Scientist: The target is a phage tail assembly protein from Acinetobacter: MNAKTKEISLTQGFTRGELKITTITLQRPNTGHCRGLNLKDVLSFEINALAVLLPRITQPSMTSQDVYELELMDTLKIAEAITGFLENTESSPSV

The starting binder is a nanobody, numbered sequentially along its chain: QVQLQESGGGLVQSGGSLRLSCAASRNSDNLVMSGWYRQAPGNQRELVASILKSGISAYVDSVKGRFTISRDIAENTVYLQMNSLNPEDTAVYYCKGIILDDSGLYSYWGKGTQVTVSS

Modelled complex:
Amino acid sequence: MNAKTKEISLTQGFTRGELKITTITLQRPNTGHCRGLNLKDVLSFEINALAVLLPRITQPSMTSQDVYELELMDTLKIAEAITGFLENTESSPSV
Amino acid sequence: QVQLQESGGGLVQSGGSLRLSCAASRNSDNLVMSGWYRQAPGNQRELVASILKSGISAYVDSVKGRFTISRDIAENTVYLQMNSLNPEDTAVYYCKGIILDDSGLYSYWGKGTQVTVSS
């Protein structure tokens, strides 16, 4: 249902050499991207899990250090985009 | 089933304050991310502030320093303290919650609460 990629505009972004990167493309994560990760940590946006996941799914590719140094709004923008890829849309849980 | 219930909206004069609340109807705990959005007439719904369960929060530039998002994990409630309001803050404010339960990750929206700031 959702697109395979999403472009995200970062407020501060991160630096690659002297270039400031403020636009990234995020891929929909698959099981290979989550290899070695605890899925519950990914789905709750635990920062150490994101520091492993984001290098695998961003273009330009982030490093783990880029993730740890992100401005907080940029972290939350990325988390929201991941939510959009991964949320269940077929039904809500019922009582 | 999870429902989000907003409260705290109303009419206030410019310079005033309001505190919005958003409570999840079931206990639970796995509200992994929450946010407040707003929609003025004729506009698209826009993010105002967002917060992770860990407490990491961020704001759009137009509200930084005036609004504070917070959460009470024990009460499963998210708050938006809005200070120094101006007429451009007039909108319906919506709570969005993202919940991880045993069956997956789900997003929910509240019904909205009107905030009107008179000049």
């Amino acid at each position: 249902m959702n697109a395979k990629t999403k472009e995200i505009s970062l407020t501060q972004g991160f630096t690659r050499g002297e270039l400031k990167i403020t636009t990234i493309t995020l891929q929909r994560p698959n099981t290979g991207h989550c290899r070695g990760l605890n899925l519950k940590d990914v789905l709750s946006f635990e920062i150490n899990a994101l520091a492993v996941l984001l290098p695998r799914i961003t273009q330009p590719s982030m490093t783990s250090q880029d993730v740890y140094e992100l401005e907080l709004m940029d972290t939350l923008k990325i988390a929201e985009a991941i939510t959009g890829f991964l949320e269940n849309t077929e039904s809500s849980p019922s009582v | 089933q999870v429902q989000l219930q907003e409260s705290g909206g109303g009419l206030v004069q410019s310079g005033g304050s309001l505190r919005l609340s958003c409570a999840a109807s079931r206990n639970s705990d796995n509200l992994v991310m929450s946010g407040w959005y707003r929609q003025a007439p004729g506009n698209q719904r826009e993010l105002v502030a967002s917060i992770l369960k860990s407490g990491i929060s961020a704001y759009v530039d137009s509200v930084k320093g005036r609004f504070t998002i917070s959460r009470d994990i024990a009460e499963n409630t998210v708050y938006l303290q809005m200070n120094s309001l101006n007429p451009e803050d007039t909108a319906v404010y919506y709570c969005k919650g993202i919940i991880l339960d045993d069956s997956g990750l789900y997003s929910y929206w509240g019904k909205g609460t009107q905030v009107t700031v008179s000049s």

Where do they meet?

Colleague: Mostly on the target's helices. The binder's CDR1 and CDR2 cover a hydrophobic patch of target F45, L72, M73 and L76, while CDR3 runs past L43, E80 and T83 to the loop holding E87 and N88. All structures and effects here are model predictions, untested by experiment.

Scientist: In the binder, M33 in CDR1 touches target F45, L76, A79 and E80, A58 in CDR2 touches L72, M73 and L76, and the backbone of S103 in CDR3 hydrogen-bonds to N88. What does M33W+A58G+S103L do?

Colleague: Computed binding goes up, making this the current lead. W33 lies against target F45 and E80 and hydrogen-bonds to the L76 backbone, while G58 and L103 make little contact. Binder Y37 and S50 now meet E80 and L76. The large ring may fill the site better, though the mutations share the credit.

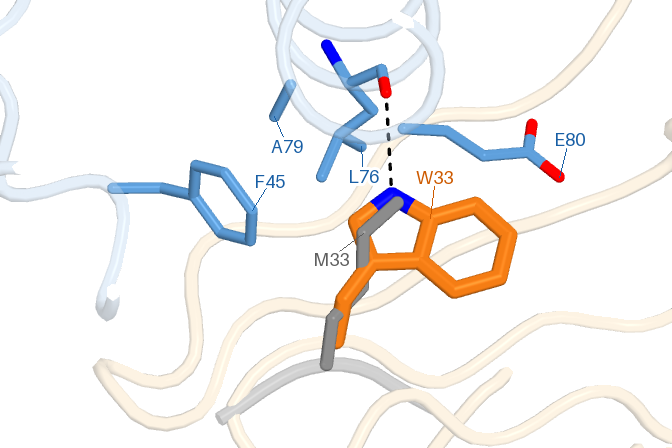
M33W beside target F45, L76, A79 and E80, with the old side chain gray, the new one orange and target residues blue. These views use one predicted model apiece and draw its polar contacts as dashes; a bond that most other predictions lack is treated as absent in the text.

Scientist: In CDR3, I98 rests on target E80 and T83, G104 has no lasting contact, and Y106 touches and hydrogen-bonds to N88. How about I98T+G104R+Y106F?

Colleague: It scores above the current lead and replaces it. T98 stays on target T83, F106 stays on N88, and R104 adds a hydrogen bond to N88 and a salt bridge to E90. These may offset the lost salt bridge from binder K96 to E80, but no mutation is isolated.

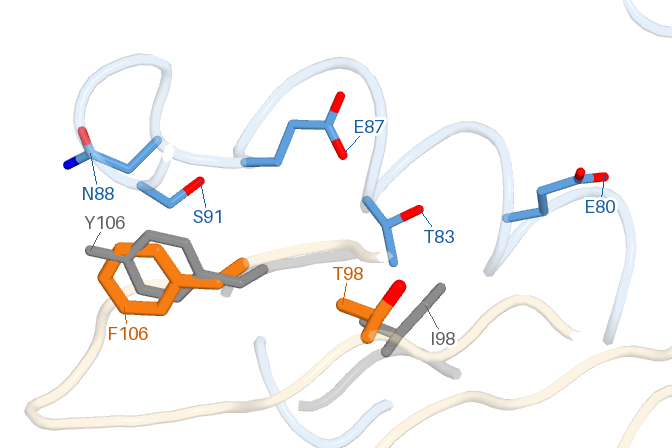
Y106F and I98T near target E80, T83, E87, N88 and S91.

Scientist: In CDR2, L52 sits on target F45 and L76, S57 grazes L72 and L76, and G58 grazes M73 and L76. And L52I+S57Y+G58V?

Colleague: Predicted binding is much weaker. I52 keeps the same partners, Y57 contributes little, and V58 presses on target L72, M73 and L76. Binder W33 loses its bond to the L76 backbone, and I56 leaves I47. Extra bulk may shift the binder on this patch.

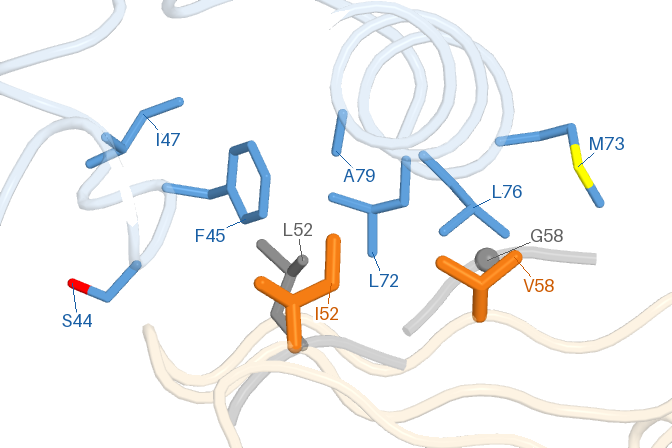
L52I and G58V by target F45, I47, L72, M73 and L76.

Scientist: What about T98V+D101E+R104L in CDR3? T98 touches target T83, D101 has no regular partner, and R104 bonds to N88 and E90.

Colleague: Computed binding is about unchanged, so the current lead stays. V98 still covers target T83, E101 remains free, and L104 only brushes N88. The arginine's bonds look dispensable, although the returning salt bridge from binder K96 to E80 may compensate.

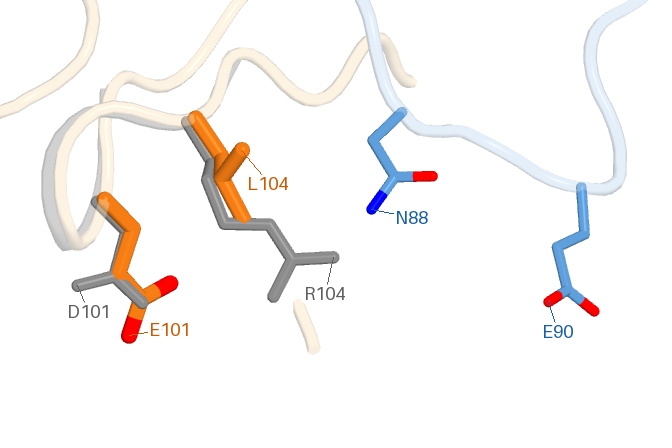
R104L and D101E with target N88 and E90.

Scientist: W33 contacts target F45, L76, A79 and E80. In CDR3, S107 hydrogen-bonds to E87, and Y108 has no stable contact. How does W33E+S107G+Y108N fare?

Colleague: It is expected to be a weaker binder. E33 hydrogen-bonds to target T83 but gives up the ring's packing, G107 loses the E87 bond, and N108 skims S91. A negative charge near target E80 is probably unfavorable too.

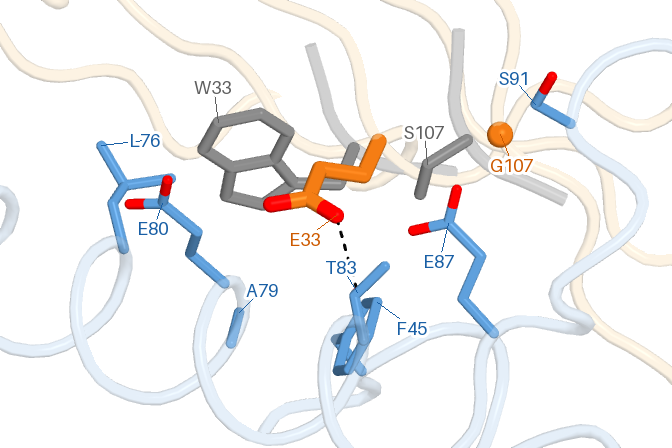
W33E and S107G among target F45, L76, A79, E80, T83 and E87.

Scientist: S50 in CDR2 lies against target L76, with S107 still bonded to E87 and Y108 free. What happens with S50N+S107N+Y108L?

Colleague: That candidate scores below the current lead. Yet N50 reaches target M73 as well as L76, and N107 hydrogen-bonds to both T83 and E87, while L108 stays free. The contacts don't explain the drop, though burying a polar amide against hydrophobic residues could be costly.

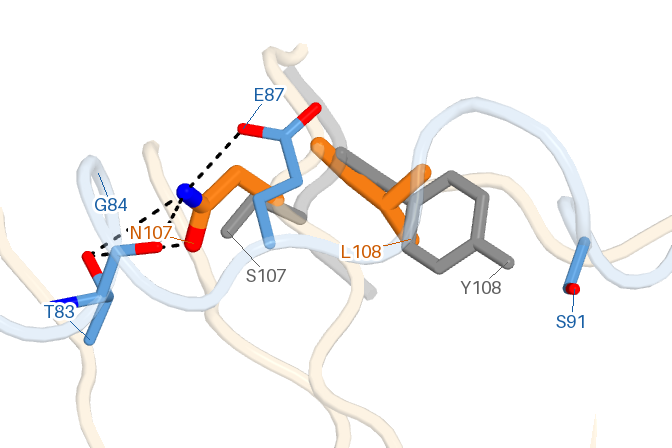
S107N and Y108L near target T83, G84, E87 and S91.

Scientist: I56 in CDR2 leans on target I47, R104 bonds to N88 and E90, and F106 covers N88. And I56M+R104S+F106N?

Colleague: Computed binding goes down. M56 moves to target L72, and both S104 and N106 hardly reach N88. Shrinking two side chains beside that loop plausibly leaves it poorly covered.

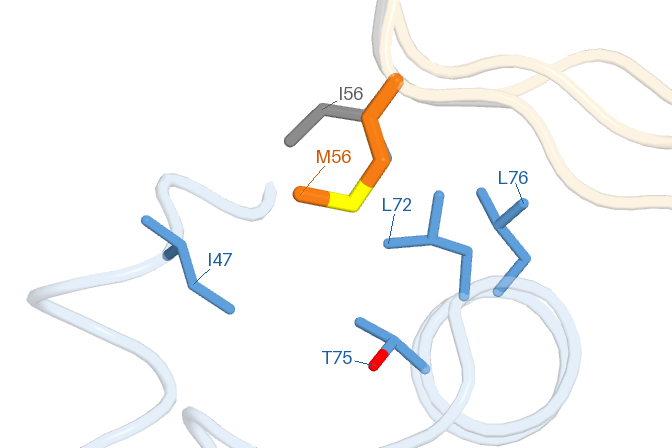
I56M with target I47, L72, T75 and L76.

Scientist: S28 and S34 in CDR1 and D101 in CDR3 make no persistent contact with the target. What does S28T+S34M+D101E give?

Colleague: Predicted binding is stronger, and this becomes the current lead. The new residues don't engage the target either, and binder W33 loses its bond to the L76 backbone, so contacts offer no explanation. An effect on the nanobody's own shape is possible.

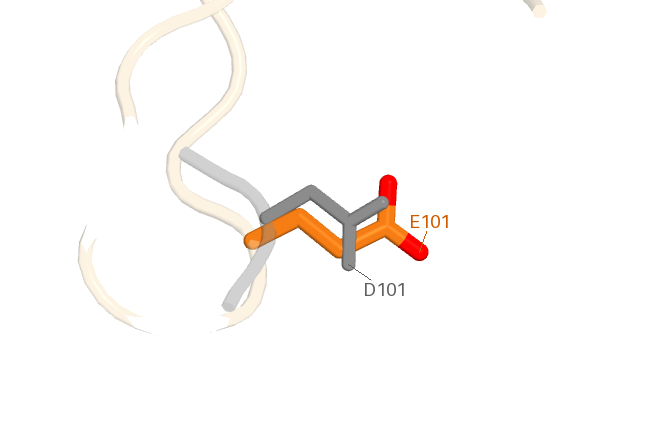
D101E, with no target residue close enough to draw.

Scientist: S50 touches target L76, L100 in CDR3 touches L43, and R104 hydrogen-bonds to N88. How about S50T+L100I+R104S?

Colleague: It scores far below the current lead. I100 keeps target L43, but T50 and S104 make only glancing contact. Binder L52 comes off F45, and I56 off I47 and L72. Threonine's branch may unsettle CDR2, although R104S also appeared in an earlier weaker candidate.

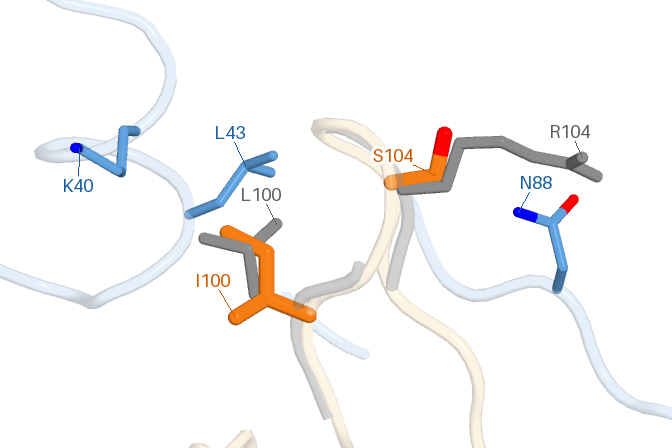
L100I and R104S near target K40, L43 and N88.

Scientist: I56 rests on target I47 and L72, G58 skims M73 and L76, and L100 meets L43. What follows from I56L+G58S+L100S?

Colleague: Computed binding goes down sharply. No reliable arrangement of the complex emerges, so the new contacts are unknown. Serine may crowd position 58 or be too small and polar to cover target L43 from position 100.

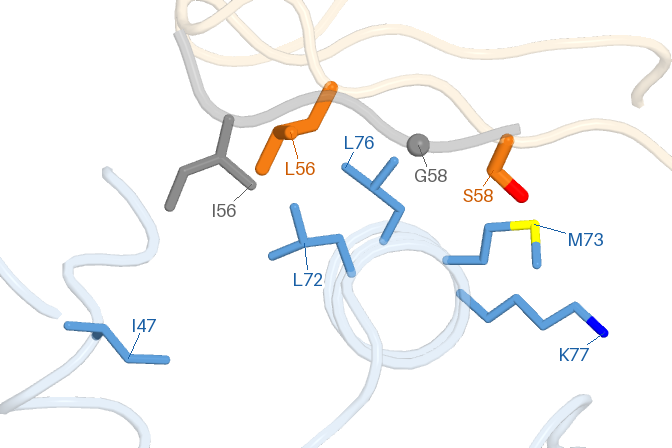
I56L and G58S beside target I47, L72, M73 and L76.

Scientist: S57 grazes target L72 and L76, F106 lies on N88, and S107 touches and hydrogen-bonds to E87. And S57P+F106L+S107R?

Colleague: This is expected to be a far weaker binder, and its placement is too uncertain to read contacts. Proline could distort the CDR2 backbone, and arginine needs much more room than serine, but both explanations are guesses.

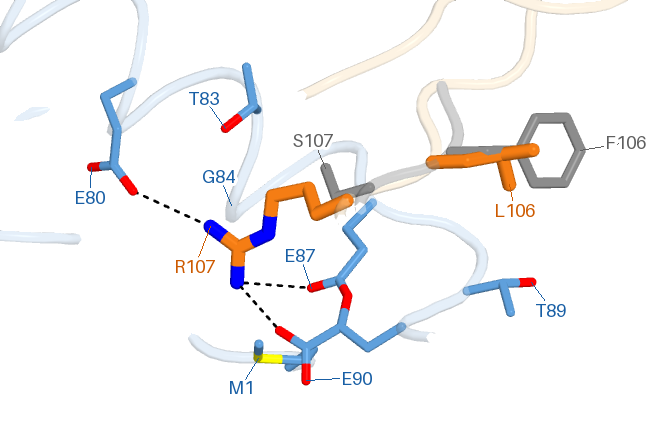
S107R and F106L near target E80, T83, E87 and E90.

Scientist: W33 covers target F45, A79 and E80, S107 holds E87, and Y108 is free. What about W33V+S107H+Y108L?

Colleague: Predicted binding is much weaker, again without a trustworthy model of the complex. Valine probably cannot span the surface tryptophan covers, and histidine may fit poorly beside target E87.

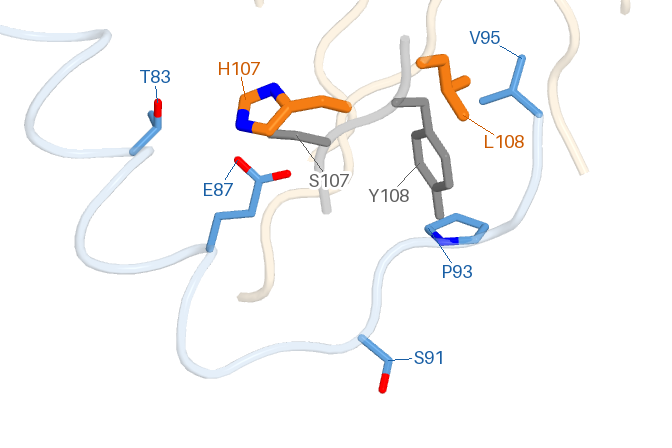
S107H and Y108L by target T83, E87, S91 and P93.

Scientist: Take W33Y+I56A+R104L. W33 has those same partners, I56 touches target I47 and L72, and R104 bonds to N88.

Colleague: It scores about level with the current lead, which stays. Y33 rests on target E80 alone, A56 and L104 make faint contact, and binder L103 picks up L39. A large aromatic ring seems sufficient at 33, and isoleucine at 56 appears replaceable.

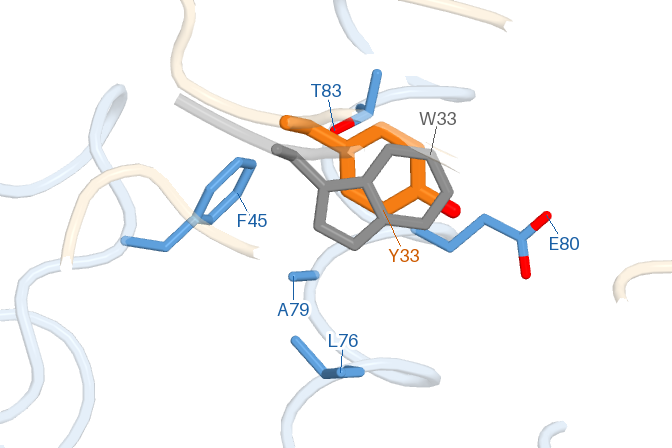
W33Y among target F45, L76, A79, E80 and T83.

Scientist: And W33Y+R104L+F106Y, keeping I56 but changing the ring that lies on target N88?

Colleague: Computed binding is essentially the same, so nothing is carried forward. Y33 again rests on target E80, L104 brushes N88, and Y106 covers N88 as phenylalanine did. Either ring appears to suit 106.

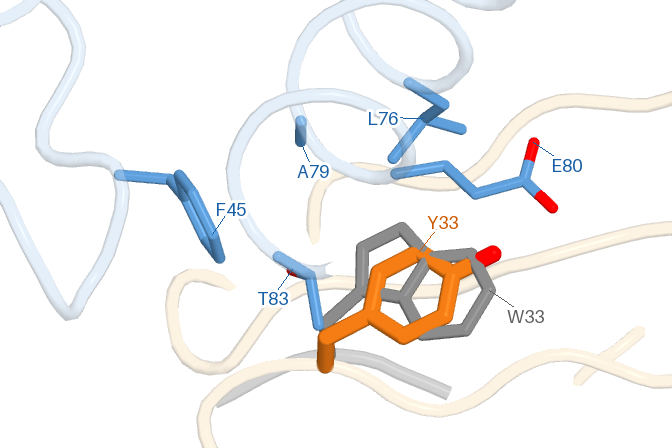
W33Y with target F45, L76, A79, E80 and T83.

Scientist: With W33 on target F45, A79 and E80, S57 skimming L72 and L76, and S107 on E87, how does W33H+S57D+S107R do?

Colleague: It scores well below the current lead, by a wide margin. R107 forms salt bridges with target E80 and E87, but H33 keeps only E80, and D57 remains peripheral. Binder Y37 loses E80, and S50 loses L76. The new charge pairs apparently cannot make up for the lost packing.

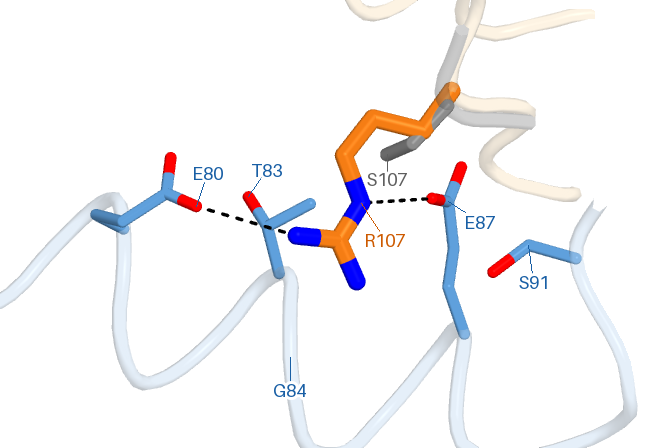
S107R near target E80, T83, G84, E87 and S91.

Scientist: V32 in CDR1 touches target S44, I51 in CDR2 grazes L76, and K96 in CDR3 forms a salt bridge with E87. What does V32I+I51E+K96R do?

Colleague: Predicted binding is weaker. I32 shifts to target F45, E51 still grazes L76, and R96 pairs with both E80 and E87, while binder I56 leaves I47. Position 51 usually faces a nanobody's core, where a charge could disturb the fold.

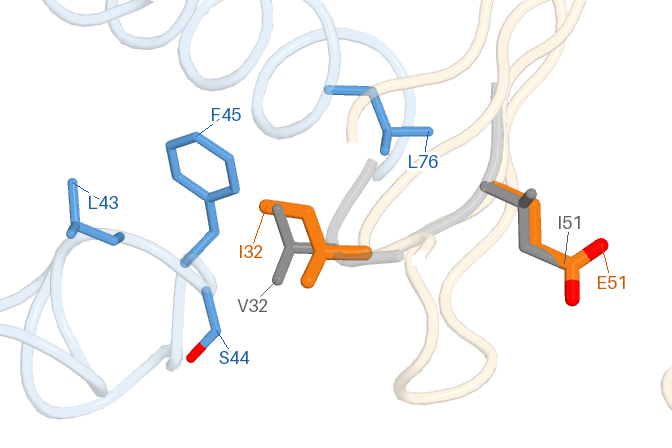
V32I and I51E beside target L43, S44, F45 and L76.

Scientist: Which design comes out best overall?

Colleague: The one combining M33W+A58G+S103L, I98T+G104R+Y106F and S28T+S34M+D101E. It is expected to be a far stronger binder than the start, with moderate confidence in its modelled interface.

Its sequence is: QVQLQESGGGLVQSGGSLRLSCAASRNTDNLVWMGWYRQAPGNQRELVASILKSGISGYVDSVKGRFTISRDIAENTVYLQMNSLNPEDTAVYYCKGTILEDLRLFSYWGKGTQVTVSS

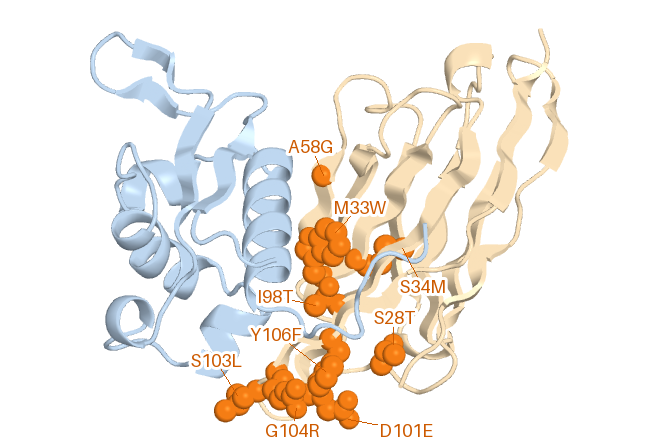
The final complex, with the target pale blue, the binder pale orange and side chains that differ from the start as orange spheres.

Scientist: So what does this target want from a binder?

Colleague: The predictions favor tryptophan or tyrosine at binder position 33, by target E80, and hydrophobic cover elsewhere: L47 on M73, L52 on F45 and L76, and L100 and L105 on L43. Binder positions 50 and 58 do best staying small, as serine and glycine.

On the polar side, they favor binder Y37 bonded to target E80, K96 and S107 bonded to E87, and the L105 backbone bonded to N88. Beside N88, an aromatic ring suits binder 106, and arginine or leucine suits 104.

They disfavor small or charged residues at 33, serine at 104, added bulk at 50 or 58, and replacing S107, even when that adds salt bridges to the target's glutamates. Since the mutations came in groups, each single-position preference remains an inference.